# Side-chain swaps in a minibinder against a response regulatory domain-containing protein

The target was a response regulatory domain-containing protein from Actinomycetota.

Target sequence: MARDFTQSPVRVVIVDDHRLFVDALALLLGHDERLDVIGTASDGPTAIDLAVDGNAEVAVIDVRMPEVDGIETAKRLKKRSPETSVILVTGLDEPQIAVQAKEAGAVALLKKGALHDQLKEAIIAAASSRQLTKN

Starting minibinder: SERELEERLARLAEIFRRHLSLPGDKDEIIEMMMIMRDVFGFSEDITVDFFVELGGGDRYDREYVREAWREMEENEDEFMREFFR

This is the structural model for those sequences.
């Protein structure tokens, strides 16, 4: 039976050390009834605890963060919560980031310049794909 | 809808006012413009109107805001690297 995301919204965490960007993303996603932003974090360790404790289904994680970057955060999160899908987001188009994102187990890597077109549906697709693999 | 757009812009204005140094310098405005374009998909015209209104009609004249938008577009990679790496 297919999930009705308006009745059972996808639990999402947003992870980025850029406070203004996080607030803007939370506003964008919070307006969509299919999504439930359960928290935001500005660093990797905090993000992992938030995602685990909140049973996040999707984590939207910035690649470039101080100390523990988004690639490493994604790797650690996949170990602690393998069922949480990771979407990585980057401002820069660097070929090695795409390879690293795939190796970290991210289900998508999105450019910050394309979020208005792509982010919401990438989150829904990640949640839908997870449901299908459980069956 | 026009009502949903107005509600989103009002909420965004609240967010931006918490982060904005008044009067905000051009780099701060450009950072916010990039968010309006990249996160929300807002057009230049909507963004220019937004900033003129945000500044109460006198802190950000329309020509200044349009110049900031052109500067953003001409130097996009530099601003992306500076603000959003």

All structures and changes in binding described here were computed predictions, not measurements.

## I15R+E31V

With I15R+E31V in the binder, the complex was predicted to be far less stable than with the starting design. Binder Ile15, in helix 1, had rested against target Asp23 and Leu27; arginine formed a salt bridge with Asp23 but left Leu27. In helix 2, binder Glu31 had hydrogen-bonded to target His18 and touched target Leu20, whereas valine made no steady contact. Either loss could have been responsible, and neither swap was kept.

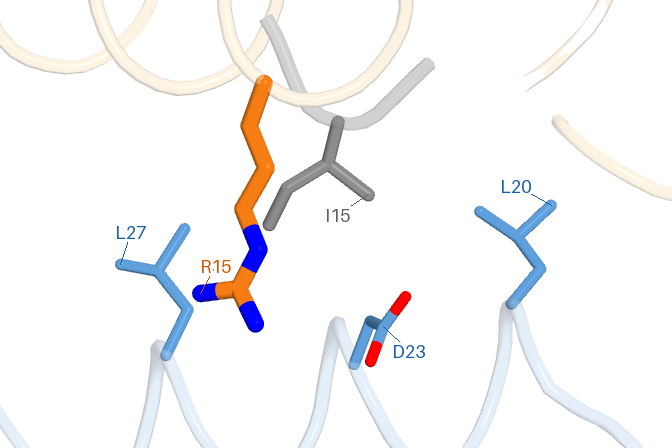
The I15R swap, with the old side chain in gray, the new one in orange, and target Leu20, Asp23 and Leu27 in blue. Only one of the repeated predictions is pictured each time, with dashes for its possible hydrogen bonds; a bond that most other predictions lack is treated as absent in the text.

## M32R

The M32R candidate's predicted affinity seemed about the same as that of the current lead, still the starting design. Like methionine, arginine lay against target Leu20, probably through the nonpolar stem of its side chain. Binder Phe16 lost contact with that leucine, and binder His19 lost its contact with target Arg19 and its hydrogen bond to Asp23, at no evident cost. Met32 stayed.

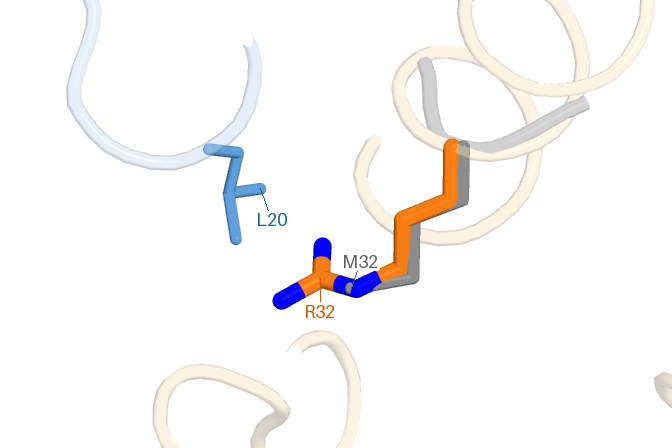
The M32R swap beside target Leu20.

## R11E

The swap modeled next was R11E, and it appeared to leave binding essentially unaffected. Glutamate preserved binder Arg11's contact with target Leu27 and added a hydrogen bond to target His31, while binder Arg85 lost its backbone hydrogen bond to target Gly91. The sign of the charge at position 11 apparently mattered little. The swap was not carried forward.

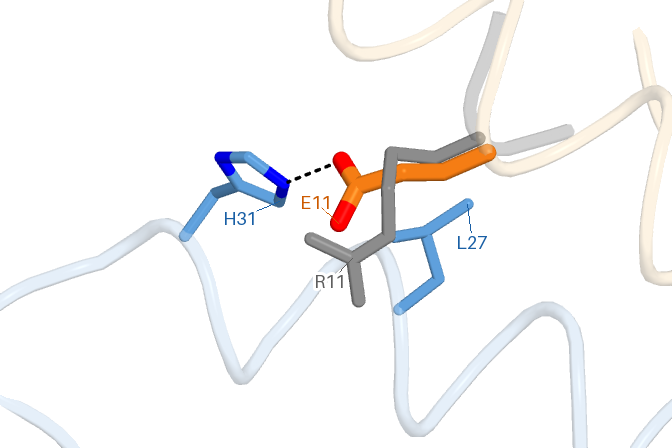
The R11E swap with target Leu27 and His31.

## R8M

Once the binder acquired R8M, the complex was predicted to be more stable. Binder Arg8, in helix 1, had leaned on target His31; methionine kept that contact and also reached target Leu27. A flexible, uncharged side chain plausibly suited this leucine surface better. Elsewhere, binder Phe84 gained a backbone hydrogen bond with target Gly91, and binder Arg85 lost contact with target Arg64. This candidate became the current lead.

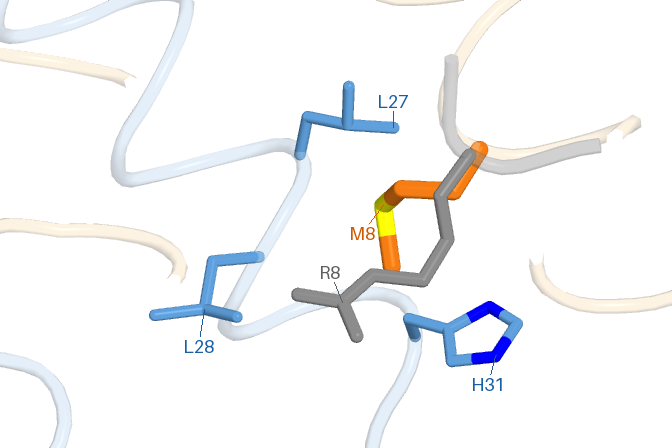
The R8M swap with target Leu27, Leu28 and His31.

## E82R

The computed affinity of the E82R candidate was much like that of the current lead. Binder position 82, in helix 4, had no steady contact with the target as either glutamate or arginine, which probably explained why charge reversal was tolerated. Its neighbor Arg81 lost contact with target Leu92. Glu82 was retained.

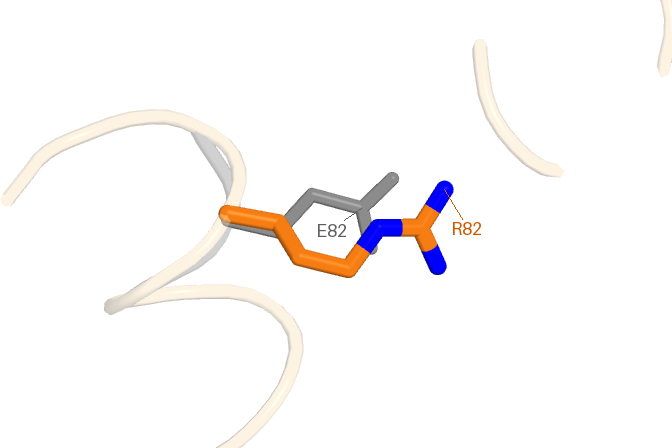
The E82R swap, with no target residue near enough to be drawn.

## M32R on the R8M background

M32R was modeled again, now alongside Met8, and binding appeared about unchanged. Arginine once more took over methionine's contact with target Leu20, although binder Phe16, His19 and Glu31 all lost theirs with that residue. Binder Arg85 regained contact with target Arg64. Position 32 thus accepted a long, charged side chain on both backgrounds without benefit, and the current lead stood.

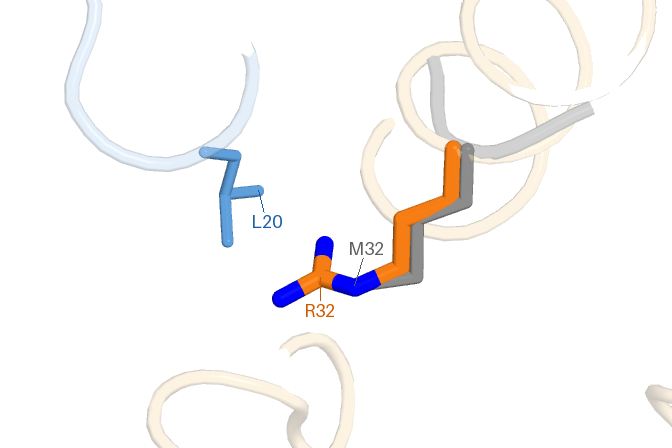
The M32R swap next to target Leu20.

## R37N+V39A

Given R37N+V39A, the binder was expected to form a far less stable complex. Binder Val39, in helix 2, had nestled among target Phe21, Leu25 and Leu28, while binder Arg37 only grazed target His116. This candidate could not be placed reliably on the target, so its new contacts were unknown. Alanine may have been too small for that hydrophobic patch, but its effect could not be separated from that of R37N. Both swaps were dropped.

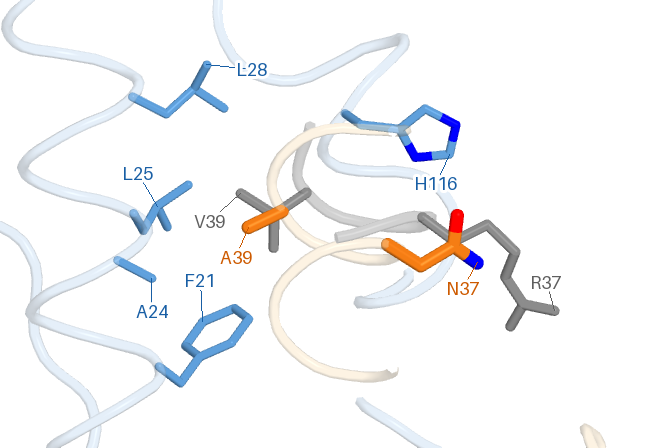
The R37N+V39A swaps with target Phe21, Ala24, Leu25, Leu28 and His116.

## I35F+R37Q

The I35F+R37Q candidate's predicted affinity was far lower than the current lead's. Binder Ile35 had fitted against target Leu20 and Phe21, but phenylalanine found no steady contact. Gln37, like arginine, merely brushed target His116. Binder Glu31 lost its hydrogen bond to target His18, and both it and Met32 came away from target Leu20.

New contacts elsewhere, including binder Met8 with target Leu28 and binder Leu12 with target Ala24, did not compensate. The bulky ring may have disturbed the seating of helix 2, although neither swap was tested alone. The pair was discarded.

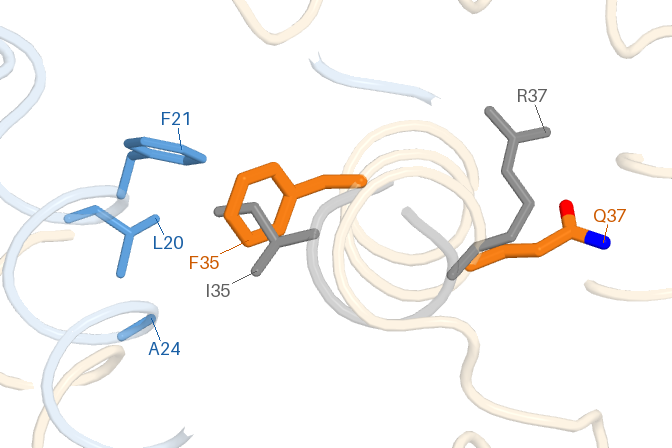
The I35F+R37Q swaps with target Leu20, Phe21 and Ala24.

## D38N

When D38N was modeled, it seemed to make little difference to binding. Asparagine, like binder Asp38, sat against target Gly113 and formed backbone-to-backbone hydrogen bonds with Leu115 and His116. Such bonds need no side-chain charge, a likely reason for the tolerance. Binder Ile35 lost contact with target Phe21, and the swap was not adopted.

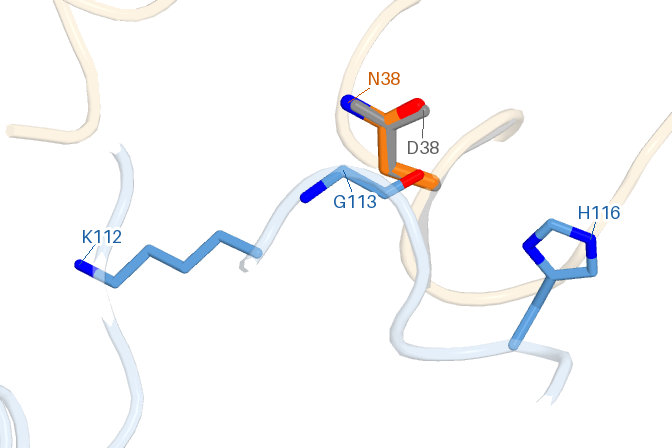
The D38N swap with target Lys112, Gly113 and His116.

## H19Y+V39T

With H19Y+V39T introduced, the complex was predicted to be more stable. In the current lead, binder His19 had made steady contact only with target Leu20. Tyrosine spread across target Arg19, Leu20 and Asp23, hydrogen-bonding to the Arg19 backbone and to Asp23. Binder Thr39, similar in shape to valine but more polar, only skimmed the target patch of Phe21, Leu25 and Leu28. Binder Arg85 gained a salt bridge with target Asp17 and left Leu92.

The contacts suggested that tyrosine's larger ring and hydroxyl were useful, but no candidate isolated either swap. Both were carried forward with R8M as the current lead.

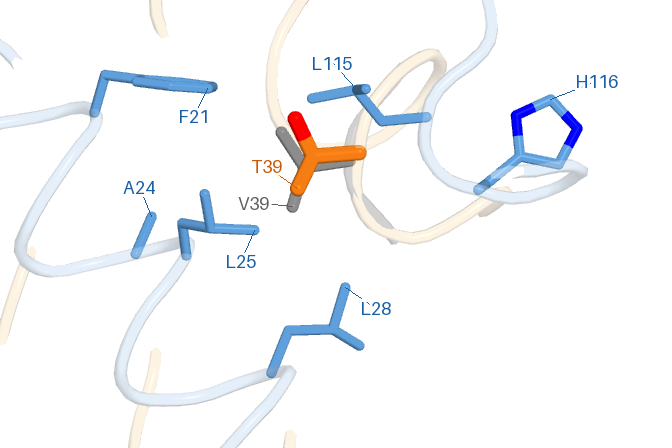
The V39T swap with target Phe21, Ala24, Leu25, Leu28, Leu115 and His116.

## R11N+F40V

The modeled affinity of the R11N+F40V candidate was lower than that of the current lead. Binder Asn11 maintained arginine's contact with target Leu27. Binder Phe40 had covered target Ala24, Leu27 and Leu28, whereas valine scarcely reached Leu28 and His116. Gains nearby, such as binder Thr39 meeting target Leu25, were insufficient. Reduced hydrophobic coverage was a plausible cause, though R11N could have contributed. Neither swap was kept.

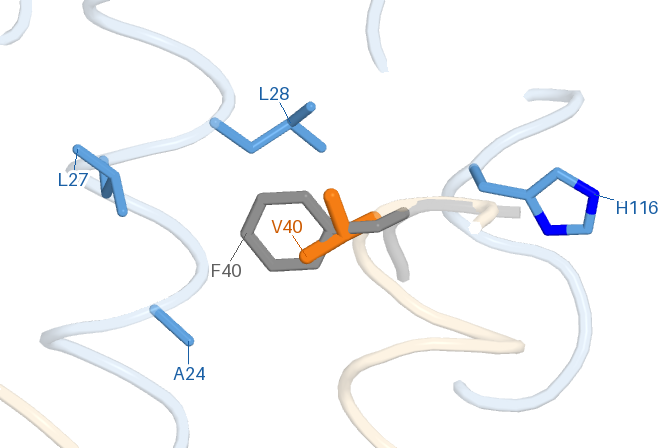
The F40V swap with target Ala24, Leu27, Leu28 and His116.

## E31D+F40L

The pair modeled here was E31D+F40L, and it appeared to impair binding severely. Aspartate, one carbon shorter than binder Glu31, lost the hydrogen bond to target His18 and the contact with target Leu20. Binder Leu40 still met target Ala24 and Leu28 but missed Leu27. Binder Asp38 also lost its backbone-to-backbone bonds with target Leu115 and His116, although binder Thr39 formed one with His116. Shorter reach at either swapped position may have been to blame, and the current lead was unchanged.

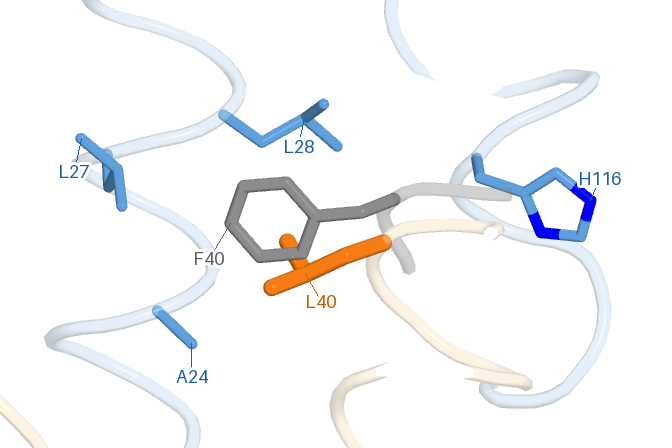
The F40L swap with target Ala24, Leu27, Leu28 and His116.

## L12V+E31Q

After the binder acquired L12V+E31Q, the complex was computed to be less stable. Binder Leu12 had pressed against target Leu27, which the shorter valine hardly reached. Binder Gln31 preserved glutamate's hydrogen bond to target His18 and its contact with target Leu20, and binder Thr39 gained contact with target Leu28. Looser packing around Leu27 was a possible explanation, as was the loss of charge at position 31. The pair was set aside.

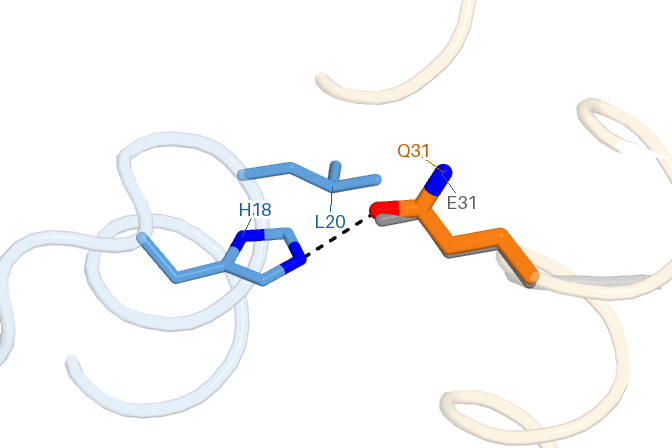
The E31Q swap with target His18 and Leu20.

## E7A+F83M

The E7A+F83M candidate's expected affinity roughly matched the current lead's. Binder position 7 had no steady target contact before or after. In helix 4, binder Met83 retained Phe83's backbone hydrogen bond to target His18, which presumably did not require an aromatic ring. Binder Met80 gained contact with target Lys112, but the swaps were not taken further.

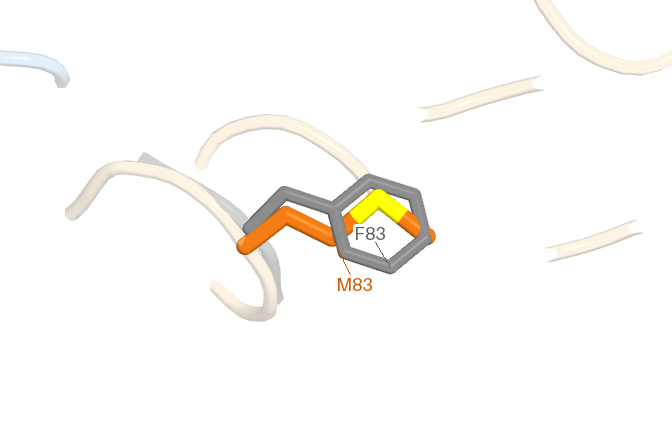
The F83M swap, with no target residue close enough to be shown.

## R85W

Modeling of R85W suggested that binding was largely unaffected. The binder's terminal Arg85 had formed a salt bridge with target Asp17, touched Arg64 and shared a backbone hydrogen bond with Gly91. Tryptophan gave up the polar links and lay against target Arg64 and Leu92. The added nonpolar contact may have balanced those losses. Arg85 stayed.

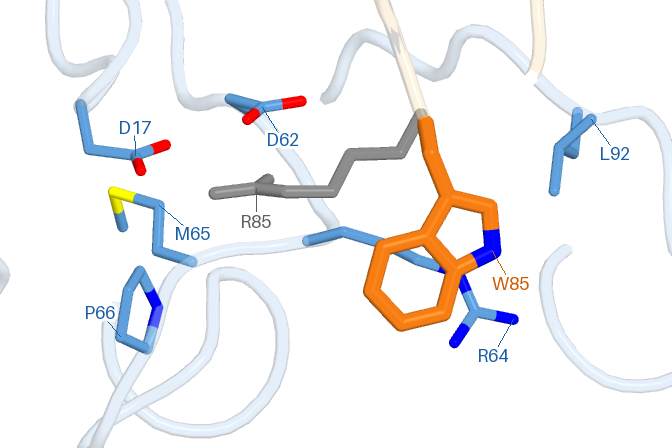
The R85W swap with target Asp17, Asp62, Arg64, Met65, Pro66 and Leu92.

## E4R+R81H

With E4R+R81H in place, the complex was predicted to be about as stable as before. Binder Glu4 had only grazed target His31, whereas arginine hydrogen-bonded to its backbone. Binder His81 retained little of arginine's contact with target Leu92. Binder Arg85 reached Leu92, but lost its salt bridge with target Asp17 and lay near the like charge of target Arg64. These changes may have canceled out, and the pair was not kept.

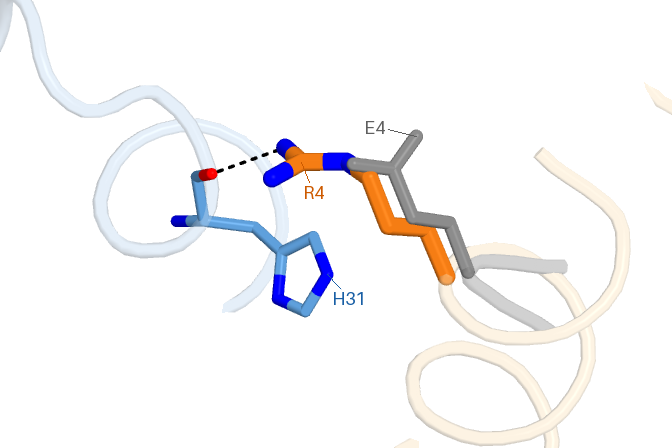
The E4R swap beside target His31.

## R8M+H19Y+V39T and the target's preferences

The best design overall carried R8M+H19Y+V39T. It was predicted to bind better than the starting design, and its interface was modeled with confidence.

Final sequence: SERELEEMLARLAEIFRRYLSLPGDKDEIIEMMMIMRDTFGFSEDITVDFFVELGGGDRYDREYVREAWREMEENEDEFMREFFR

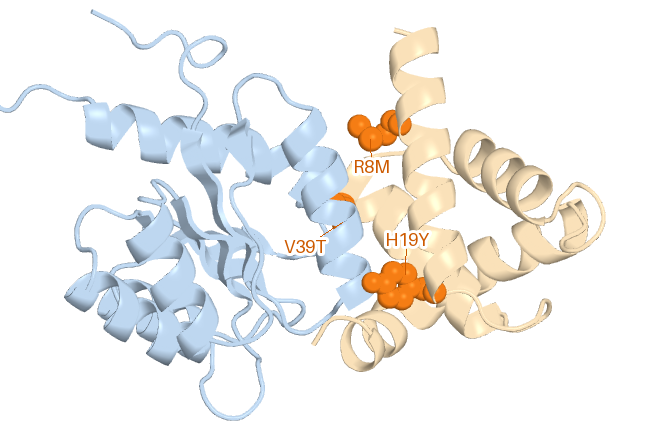
The whole final complex, with the target in pale blue, the binder in pale orange and the R8M+H19Y+V39T side chains as orange spheres.

The predictions favored broad nonpolar coverage of the target helix bearing Leu20, Phe21, Ala24, Leu27 and Leu28, with polar partners along its edge. In binder helix 1, this meant methionine rather than arginine at position 8, joining Leu12 and Ile15 around target Leu27. Binder Arg18 and Tyr19 engaged target Asp23, although tyrosine was tested only together with Thr39.

In binder helix 2, the favored arrangement had a side chain at position 31 long enough to hydrogen-bond to target His18, a branched aliphatic residue at 35, a valine-sized residue at 39 and an aromatic ring at 40. Binder Phe84 covered target His18 and Phe21 but was never varied. Positions 38 and 83, which made backbone hydrogen bonds, tolerated the swaps tried, as did 32, 82 and 85.

The predictions argued against shortening binder positions 12, 31 or 40, placing arginine at 15, enlarging 35 to phenylalanine, or trimming 39 to alanine, though each of these cautions was inferred from paired swaps.